Redesigning an antibody against a putative pterin-4-alpha-carbinolamine dehydratase

The target is a putative pterin-4-alpha-carbinolamine dehydratase, or possibly one domain of it. The site lies near its N-terminus, where a charged helix runs through a short loop into a strand.

Target sequence: MEDFEKEIKDLAGWEKVENKLKKDFKFKDFIEAFSFVTRIALISEKMNHHPDITISYNSVHIDLTTHDINSVSKNDIILAGKIEELI

Starting antibody Fv: VH: EVQLVESGGGLVQPGGSLRLSCAASGFTEDDAYSNWVRQAPGKGLEWVSYISSRGSTTYYADSVKGRFTISRDNAKNSLYLQMNSLRAEDTAVYYCARESYEWVGIRHFSPMKYWGQGTLVTVSS VL: DIVMTQSPLSLPVTPGEPASISCRSSQSLLNSNGYNYLDWYLQKPGQSPQLLIYLASNRASGVPDRFSGSGSGTDFTLKISRVEAEDVGVYYCMQDYRLYTFGQGTRLEIK

Predicted starting complex, target first:
């Protein structure tokens, strides 16, 4: 059984693809999408754990992984949960 | 109204193959984790396999691992189970079951909320 | 592997009387998040299973409040406060902690 499979399954819209935990978000406009990314940045700095973020107009793509192990760690699960709390 | 409809069941000899389908309709939410659950005649429920919403993650019960393959085509709202090297003990009604997220506080959980009517697979000499 | 054991396997009940079904798991289903990953299903005669209870105690939408679930860790109970004729069928507990495993089922019948 994959590490964290139950925790990932319980994160709505997140899916493990290879070694990364991924989700796509859509917003009303660019300002809301960028504001969301800025709030993620604050959380990420506090945790010292940083996602890969792609923003295209009103769409935000988030990849979470732990580079030291090239895989999903508990910190990635925790950060995904904190990101969901911003919604 | 939401609906799941299984098809593809039938009579097959041991060692044979079948492909089951499950068609989803009426769902307004995004795709969800989906499962196959089987029930041998007169027996209890047995989970067989699940697949993640986008199909990137699959898991199988040990009894079918290596013989069965779960897949999905979200553009067609369809779930599949390819069954190879069938055995007598695979005889069962096969249900598809779709998960739905339920909120409890700030967390959400994904129980198997929606079920089809089942399709009978009989593996017999 | 997590083994789920139900008792009783057969439960005859007089209409209007309470019923209680026990489910025991071989390992704790209590996650560090504080929730017990134990669901209950009912399969009425000739029908597909239907979800009754998730996370040990939460009733699914549309399930009457005469159904309640309780328990933690390894021991869980489903109670029906007043059994009705439409409650006849087979009740399954299922662990949702590590993949899925069903109990053997409890057949509830009207006597």
């Amino acid at each position: 059984m994959e590490d964290f499979e139950k925790e990932i399954k319980d994160l709505a819209g997140w899916e493990k693809v290879e070694n990364k935990l991924k989700k796509d978000f859509k917003f009303k406009d660019f300002i809301e999408a960028f504001s969301f990314v800025t709030r993620i940045a604050l959380i990420s700095e506090k945790m010292n754990h940083h996602p890969d973020i792609t923003i295209s107009y009103n769409s935000v793509h988030i990849d979470l992984t732990t580079h030291d192990i090239n895989s999903v760690s508990k910190n990635d699960i925790i950060l995904a949960g904190k990101i969901e709390e911003l919604i | 109204e939401v609906q799941l409809v299984e098809s593809g069941g039938g009579l097959v000899q041991p060692g044979g193959s079948l492909r089951l389908s499950c068609a989803a309709s009426g769902f307004t939410e995004d795709d969800a984790y989906s499962n196959w659950v089987r029930q041998a005649p007169g027996k209890g429920l047995e989970w067989v396999s699940y697949i993640s919403s986008r199909g990137s993650t699959t898991y199988y019960a040990d009894s079918v691992k290596g013989r069965f393959t779960i897949s999905r085509d979200n553009a067609k709202n369809s779930l599949y189970l390819q069954m190879n090297s069938l055995r007598a003990e695979d005889t069962a009604v096969y249900y598809c079951a779709r998960e739905s997220y339920e909120w409890v506080g700030i967390r959400h959980f994904s129980p198997m909320k929606y079920w089809g009517q089942g399709t009978l697979v009989t593996v017999s000499s | 592997d997590i083994v789920m054991t139900q008792s009783p396997l057969s439960l005859p009940v007089t209409p209007g009387e309470p019923a209680s079904i026990s489910c025991r798991s071989s390992q704790s289903l209590l996650n560090s998040n504080g929730y017990n990953y134990l669901d209950w299903y009912l399969q009425k005669p000739g029908q597909s299973p239907q979800l009754l209870i998730y996370l040990a105690s939460n009733r699914a939408s549309g399930v009457p409040d005469r159904f309640s679930g309780s328990g933690s860790g390894t021991d869980f109970t489903l109670k029906i406060s007043r059994v009705e004729a439409e409650d006849v069928g087979v009740y399954y507990c299922m662990q949702d902690y590590r993949l899925y495993t069903f109990g053997q089922g409890t057949r509830l019948e009207i006597k």

Every structure and outcome here is computed, with no experiment behind it. Antibody residues carry H: or L: for the heavy or light chain, and target residues have no prefix. Numbering is sequential along each chain.

The target's helix presents Glu5, Lys6, Lys9 and Asp10, with Asp3 just before it. Leu11, Ala12 and Gly13 form the loop, and Glu15, Lys16 and Val17 the strand. Each round mutates the running best, initially the starting antibody.

Round 1 tries H:Y33S, H:S53K and L:R98I, which seem to hurt predicted binding. H:Tyr33 had rested against Lys9 and L:Arg98 against Met1, while H:Ser53 grazed Glu15. The variant cannot be placed reliably, so the cause stays open.

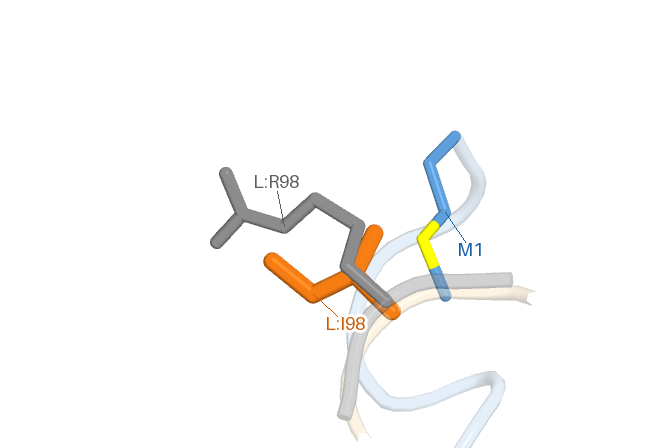
L:R98I near Met1, laid onto the earlier pose, with the old side chain gray, the new one orange and target residues blue. In every panel, a dashed line is a polar contact in that particular model; a bond that most other predictions lack is treated as absent in the text.

In round 2, the L:D96T variant is set against the running best, and its predicted binding is far superior. This CDR-L3 residue gives up a salt bridge to Lys6 but keeps its backbone hydrogen bond there. H:Ser56 now reaches Val17, H:Tyr59 reaches Asp3 and L:Leu99 reaches Glu5. The neutral threonine may let the antibody settle better against this acid-rich site. It carries forward.

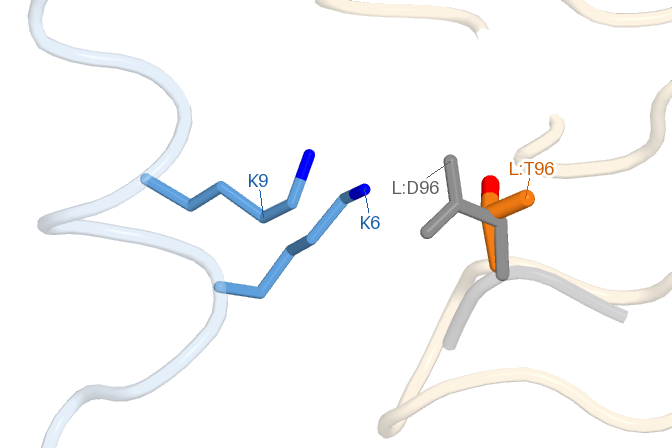
L:D96T with Lys6 and Lys9.

Here's what round 3's H:T57N, H:H108N and L:Y97K do: they sharply lower predicted affinity. H:His108 had leaned on Ala12, and the other two only skimmed the strand and helix. No dependable pose emerges to explain the drop.

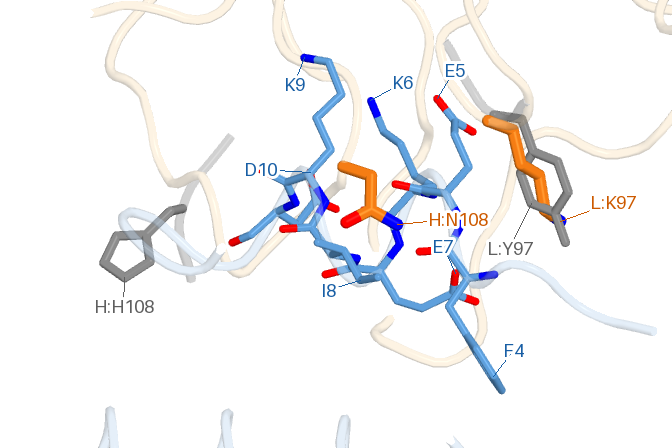
H:H108N and L:Y97K laid onto the earlier pose, beside Phe4 through Asp10.

According to the model, round 4's H:R54F, H:E99D and L:R98S decrease binding. Phenylalanine lies against Gly13 and Glu15 but cannot replace H:Arg54's salt bridges to Glu15 and Asp24. L:Ser98 forfeits those to Asp3 and Glu5, while H:Asp99 keeps the one to Lys9. Removing two positive charges facing target acids is a plausible cause.

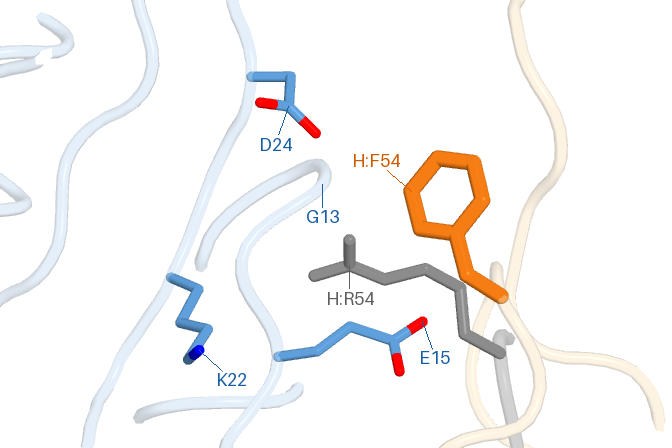
H:R54F with Gly13, Glu15, Lys22 and Asp24.

Round 5 brings H:S56H, H:T57D and H:Y59H, and modelled binding takes a large loss. H:Ser56 had hydrogen-bonded to Glu15 and the Lys16 backbone, and H:Tyr59 covered Asp3 and Glu5. The new pose is uncertain, but histidine may crowd the strand, and aspartate puts an acid near Glu15.

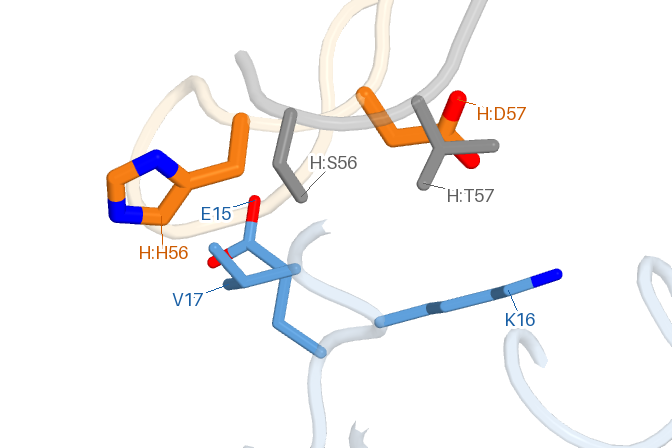
H:S56H and H:T57D with Glu15, Lys16 and Val17.

A quick pass on H:T57N, H:H108N and H:P111I in round 6 suggests they help predicted binding. H:Asn57's amide hydrogen-bonds to the Lys16 backbone as H:Ser56 lets go of it. H:Asn108 loosens its contact with Ala12, H:Ile111 stays off the target, and neighboring H:Tyr101 spreads onto Asp10 and Leu11. H:Arg54 loses its Glu15 salt bridge. Both asparagines also appeared in round 3, so their company evidently matters. All three are kept.

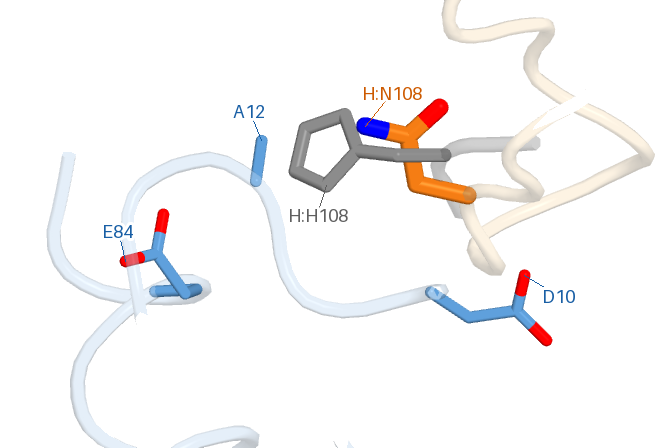
H:H108N with Asp10, Ala12 and Glu84.

Round 7's variant, with H:D30E, H:R54K and H:E99D, is computed to be superior to the running best. H:Glu30 just reaches Gly13. H:Lys54 keeps the positive charge and the Glu15 contacts, though not arginine's bond to the Gly13 backbone, and H:Asp99 still pairs with Lys9. L:Asn31 gains a hydrogen bond to Glu7. These modest shifts single out no cause, and the trio carries forward.

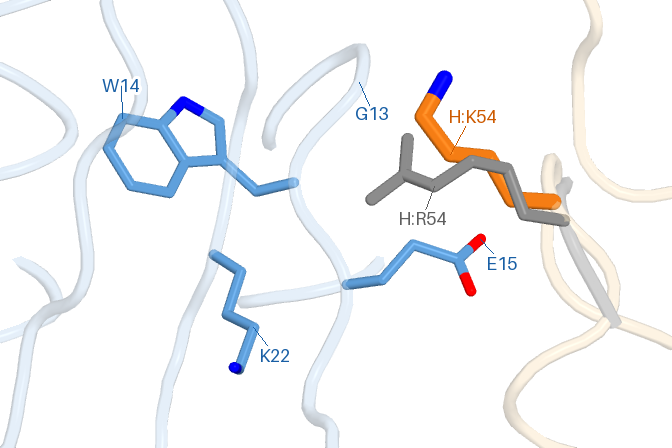
H:R54K with Gly13, Trp14, Glu15 and Lys22.

Round 8 tests L:Y97K alone, and it keeps predicted affinity about the same. The tyrosine lay against Lys6, whereas lysine only brushes it, so that ring contact looks dispensable. The running best stands.

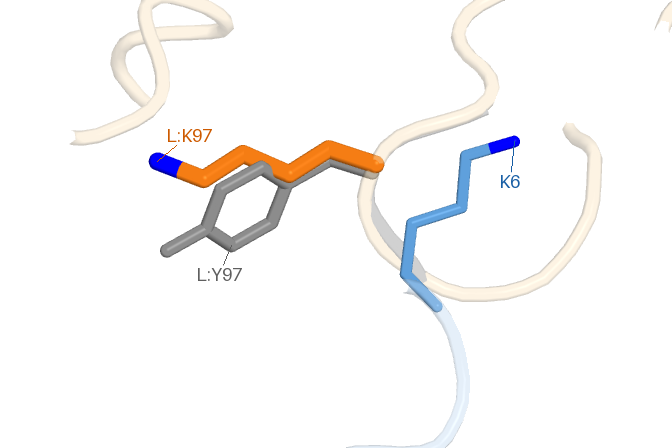
L:Y97K with Lys6.

In the model, round 9's L:N31S, L:Y97K and L:L99Y increase binding. L:Ser31 drops asparagine's contacts with Lys6 and Glu7, and L:Lys97 again makes little contact. L:Tyr99 lies against Glu5, which leucine hardly reached, and H:Lys54 bonds to the Gly13 backbone. Since L:Y97K was neutral alone, the other two probably matter, perhaps through the ring covering Glu5. All three stay.

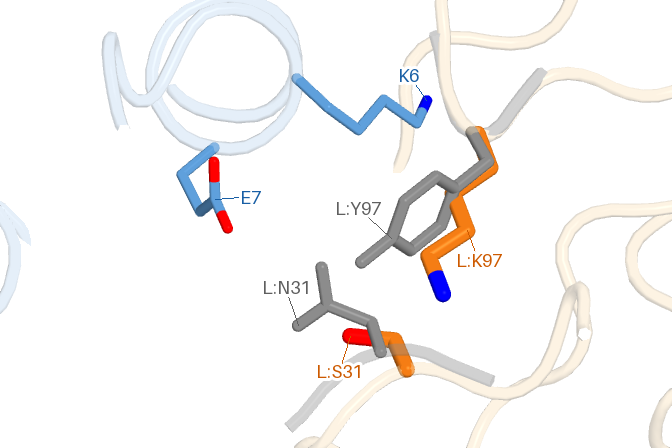
L:N31S and L:Y97K with Lys6 and Glu7.

Round 10 combines H:F109H, L:Y99R and L:Y100Q, for a loss in predicted binding. H:His109 adds a hydrogen bond to Asp10, L:Arg99 trades side-chain packing on Glu5 for a backbone bond, and L:Gln100 preserves the bond to Lys9. The polar contacts may not make up for three lost phenyl and phenol rings.

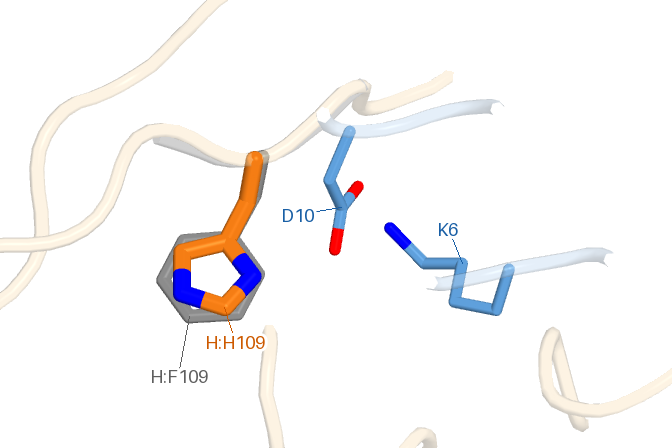
H:F109H with Lys6 and Asp10.

Round 11's H:E30R, H:Y33L and H:S56T seem to hurt modelled binding badly. H:Arg30 leaves the target's loop and H:Leu33 still meets Lys9. H:Thr56 reaches Lys16 and Val17 but loses serine's backbone bond to Glu15. The pose shifts, and Lys9 loses its bonds to H:Asp99 and H:Tyr101, which may be the main cost.

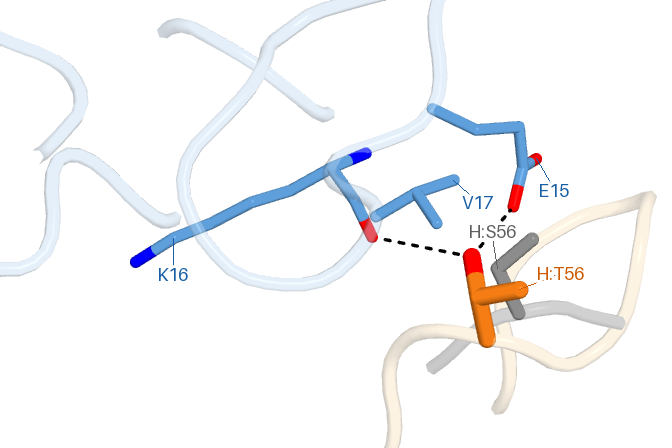
H:S56T with Glu15, Lys16 and Val17.

Set against the running best, round 12's H:E30N, H:Y50S and H:S53F give inferior predicted binding. H:Asn30 drifts off the target, while H:Phe53 retains the backbone bond to Glu15. H:Tyr50 had hydrogen-bonded to Glu5 and spanned Glu5 and Lys9, but serine reaches neither. The H:Asp99 salt bridge also goes, hinting that the ring helps position Lys9.

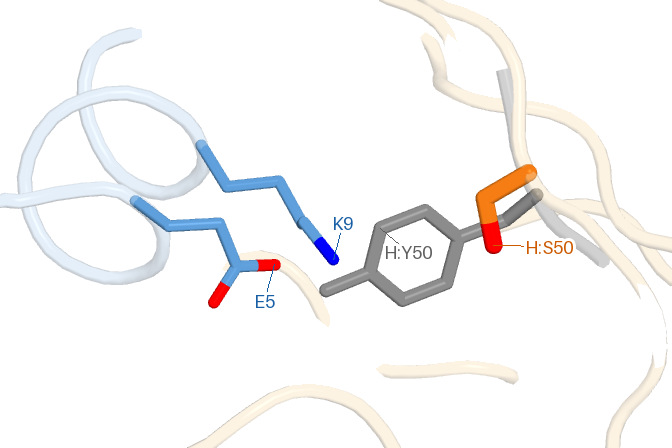
H:Y50S with Glu5 and Lys9.

In round 13, H:Y101V, H:S110P and L:Y37F lower predicted affinity. H:Tyr101 had bonded to the Lys9 backbone and covered Asp10 through Ala12, whereas valine touches only Ala12. Proline, lacking an amide hydrogen, loses H:Ser110's backbone bond to Asp10. L:Phe37 still meets Lys6, so the CDR-H3 changes are the likelier cause.

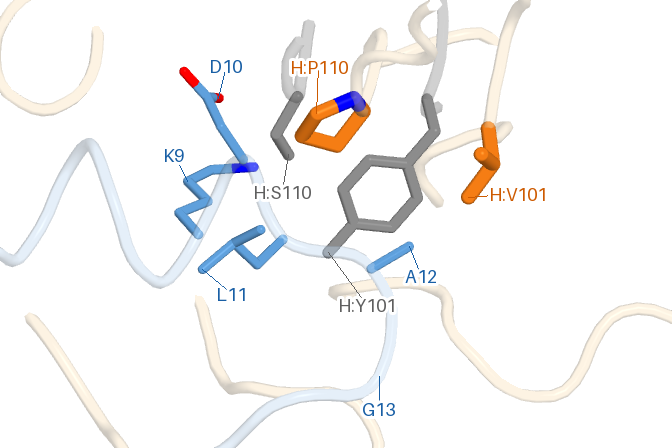
H:Y101V and H:S110P with Lys9 through Gly13.

The model has round 14's H:G55T, H:N108Q and H:F109G greatly decreasing binding. H:Thr55 gains contacts with Glu15 and Val17, but H:Ser56 loses both hydrogen bonds to Glu15. H:Gln108 remains peripheral, and glycine removes the ring lying on Asp10. Disturbing CDR-H2 while hollowing out CDR-H3 probably outweighs the additions.

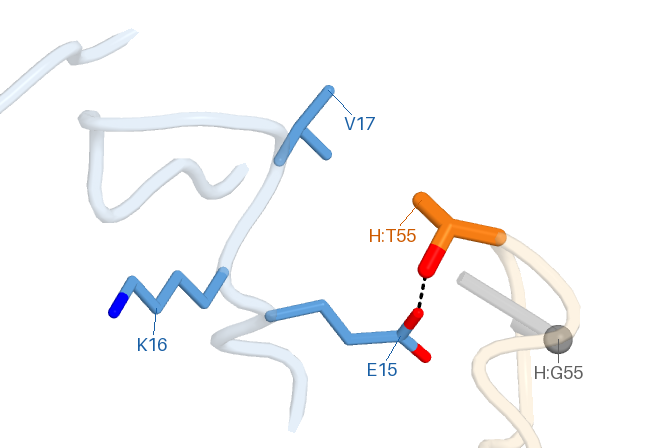
H:G55T with Glu15, Lys16 and Val17.

Round 15 introduces H:Y33D, H:Y59R and L:R98H, and the computed result is a large loss. These replace rings on Lys9 and Glu5 and the arginine paired with Asp3. Although the new aspartate and arginine look complementary to Lys9 and Glu5, the model finds no trustworthy arrangement.

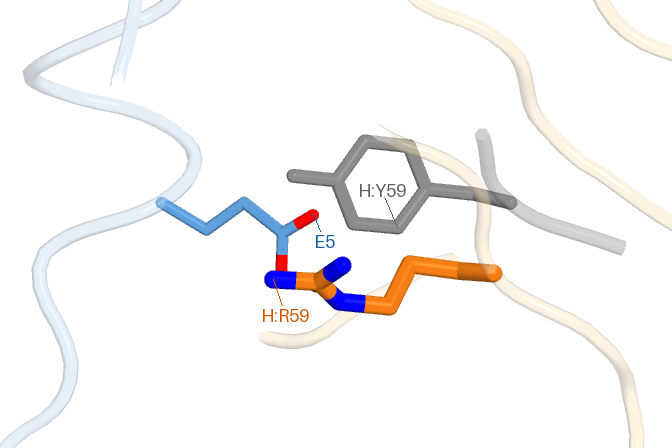
H:Y59R with Glu5.

Round 16's H:E30L, H:Y50D and L:K97R seem to hurt predicted binding severely. H:Leu30 leaves the target and L:Arg97 only grazes Glu7. H:Asp50 forms a salt bridge with Lys9 but abandons Glu5, and L:Arg98 loses Asp3. As in round 12, a short side chain seems a poor substitute for H:Tyr50.

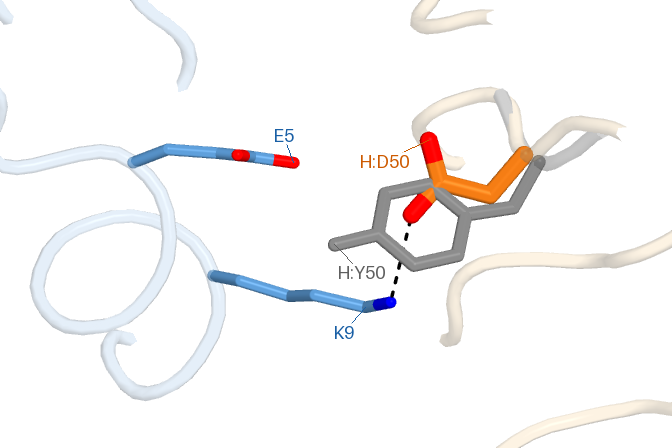
H:Y50D with Glu5 and Lys9.

The best design overall comes from round 9, with a confidently modelled interface and far better predicted binding than the start. It carries H:D30E, H:R54K, H:T57N, H:E99D, H:H108N, H:P111I, L:N31S, L:D96T, L:Y97K and L:L99Y.

Best design: VH: EVQLVESGGGLVQPGGSLRLSCAASGFTEEDAYSNWVRQAPGKGLEWVSYISSKGSNTYYADSVKGRFTISRDNAKNSLYLQMNSLRAEDTAVYYCARDSYEWVGIRNFSIMKYWGQGTLVTVSS VL: DIVMTQSPLSLPVTPGEPASISCRSSQSLLSSNGYNYLDWYLQKPGQSPQLLIYLASNRASGVPDRFSGSGSGTDFTLKISRVEAEDVGVYYCMQTKRYYTFGQGTRLEIK

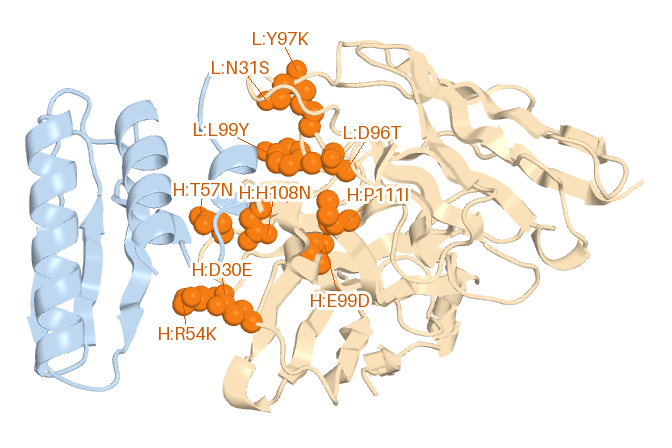
The whole final complex, with the target pale blue, the antibody pale orange and side chains that differ from the start as orange spheres.

For this target, the predictions favor aromatic side chains laid over the charged helix. Lys9 is central, with H:Tyr33 and H:Tyr50 against it, an acid at H:99 pairing with it, and hydrogen bonds from L:Tyr100 and H:Tyr101. Glu5 takes H:Tyr50, H:Tyr59 and L:Tyr99, while Asp10 and the loop take H:Phe109, H:Tyr101 and the H:Ser110 backbone.

Along the strand, they favor compact residues at H:52, H:55 and H:56, allowing serines and backbone to hydrogen-bond to Glu15, with H:Asn57 reaching Lys16. Positive residues suit H:54 and L:98, near Glu15 and Asp3. Neutral threonine over aspartate at L:96 is the only gain isolated to one mutation, so the other preferences are inferences from grouped changes.

The predictions argue against replacing the central rings with small or charged residues, crowding the CDR-H2 turn, or assuming that another salt bridge will improve the fit.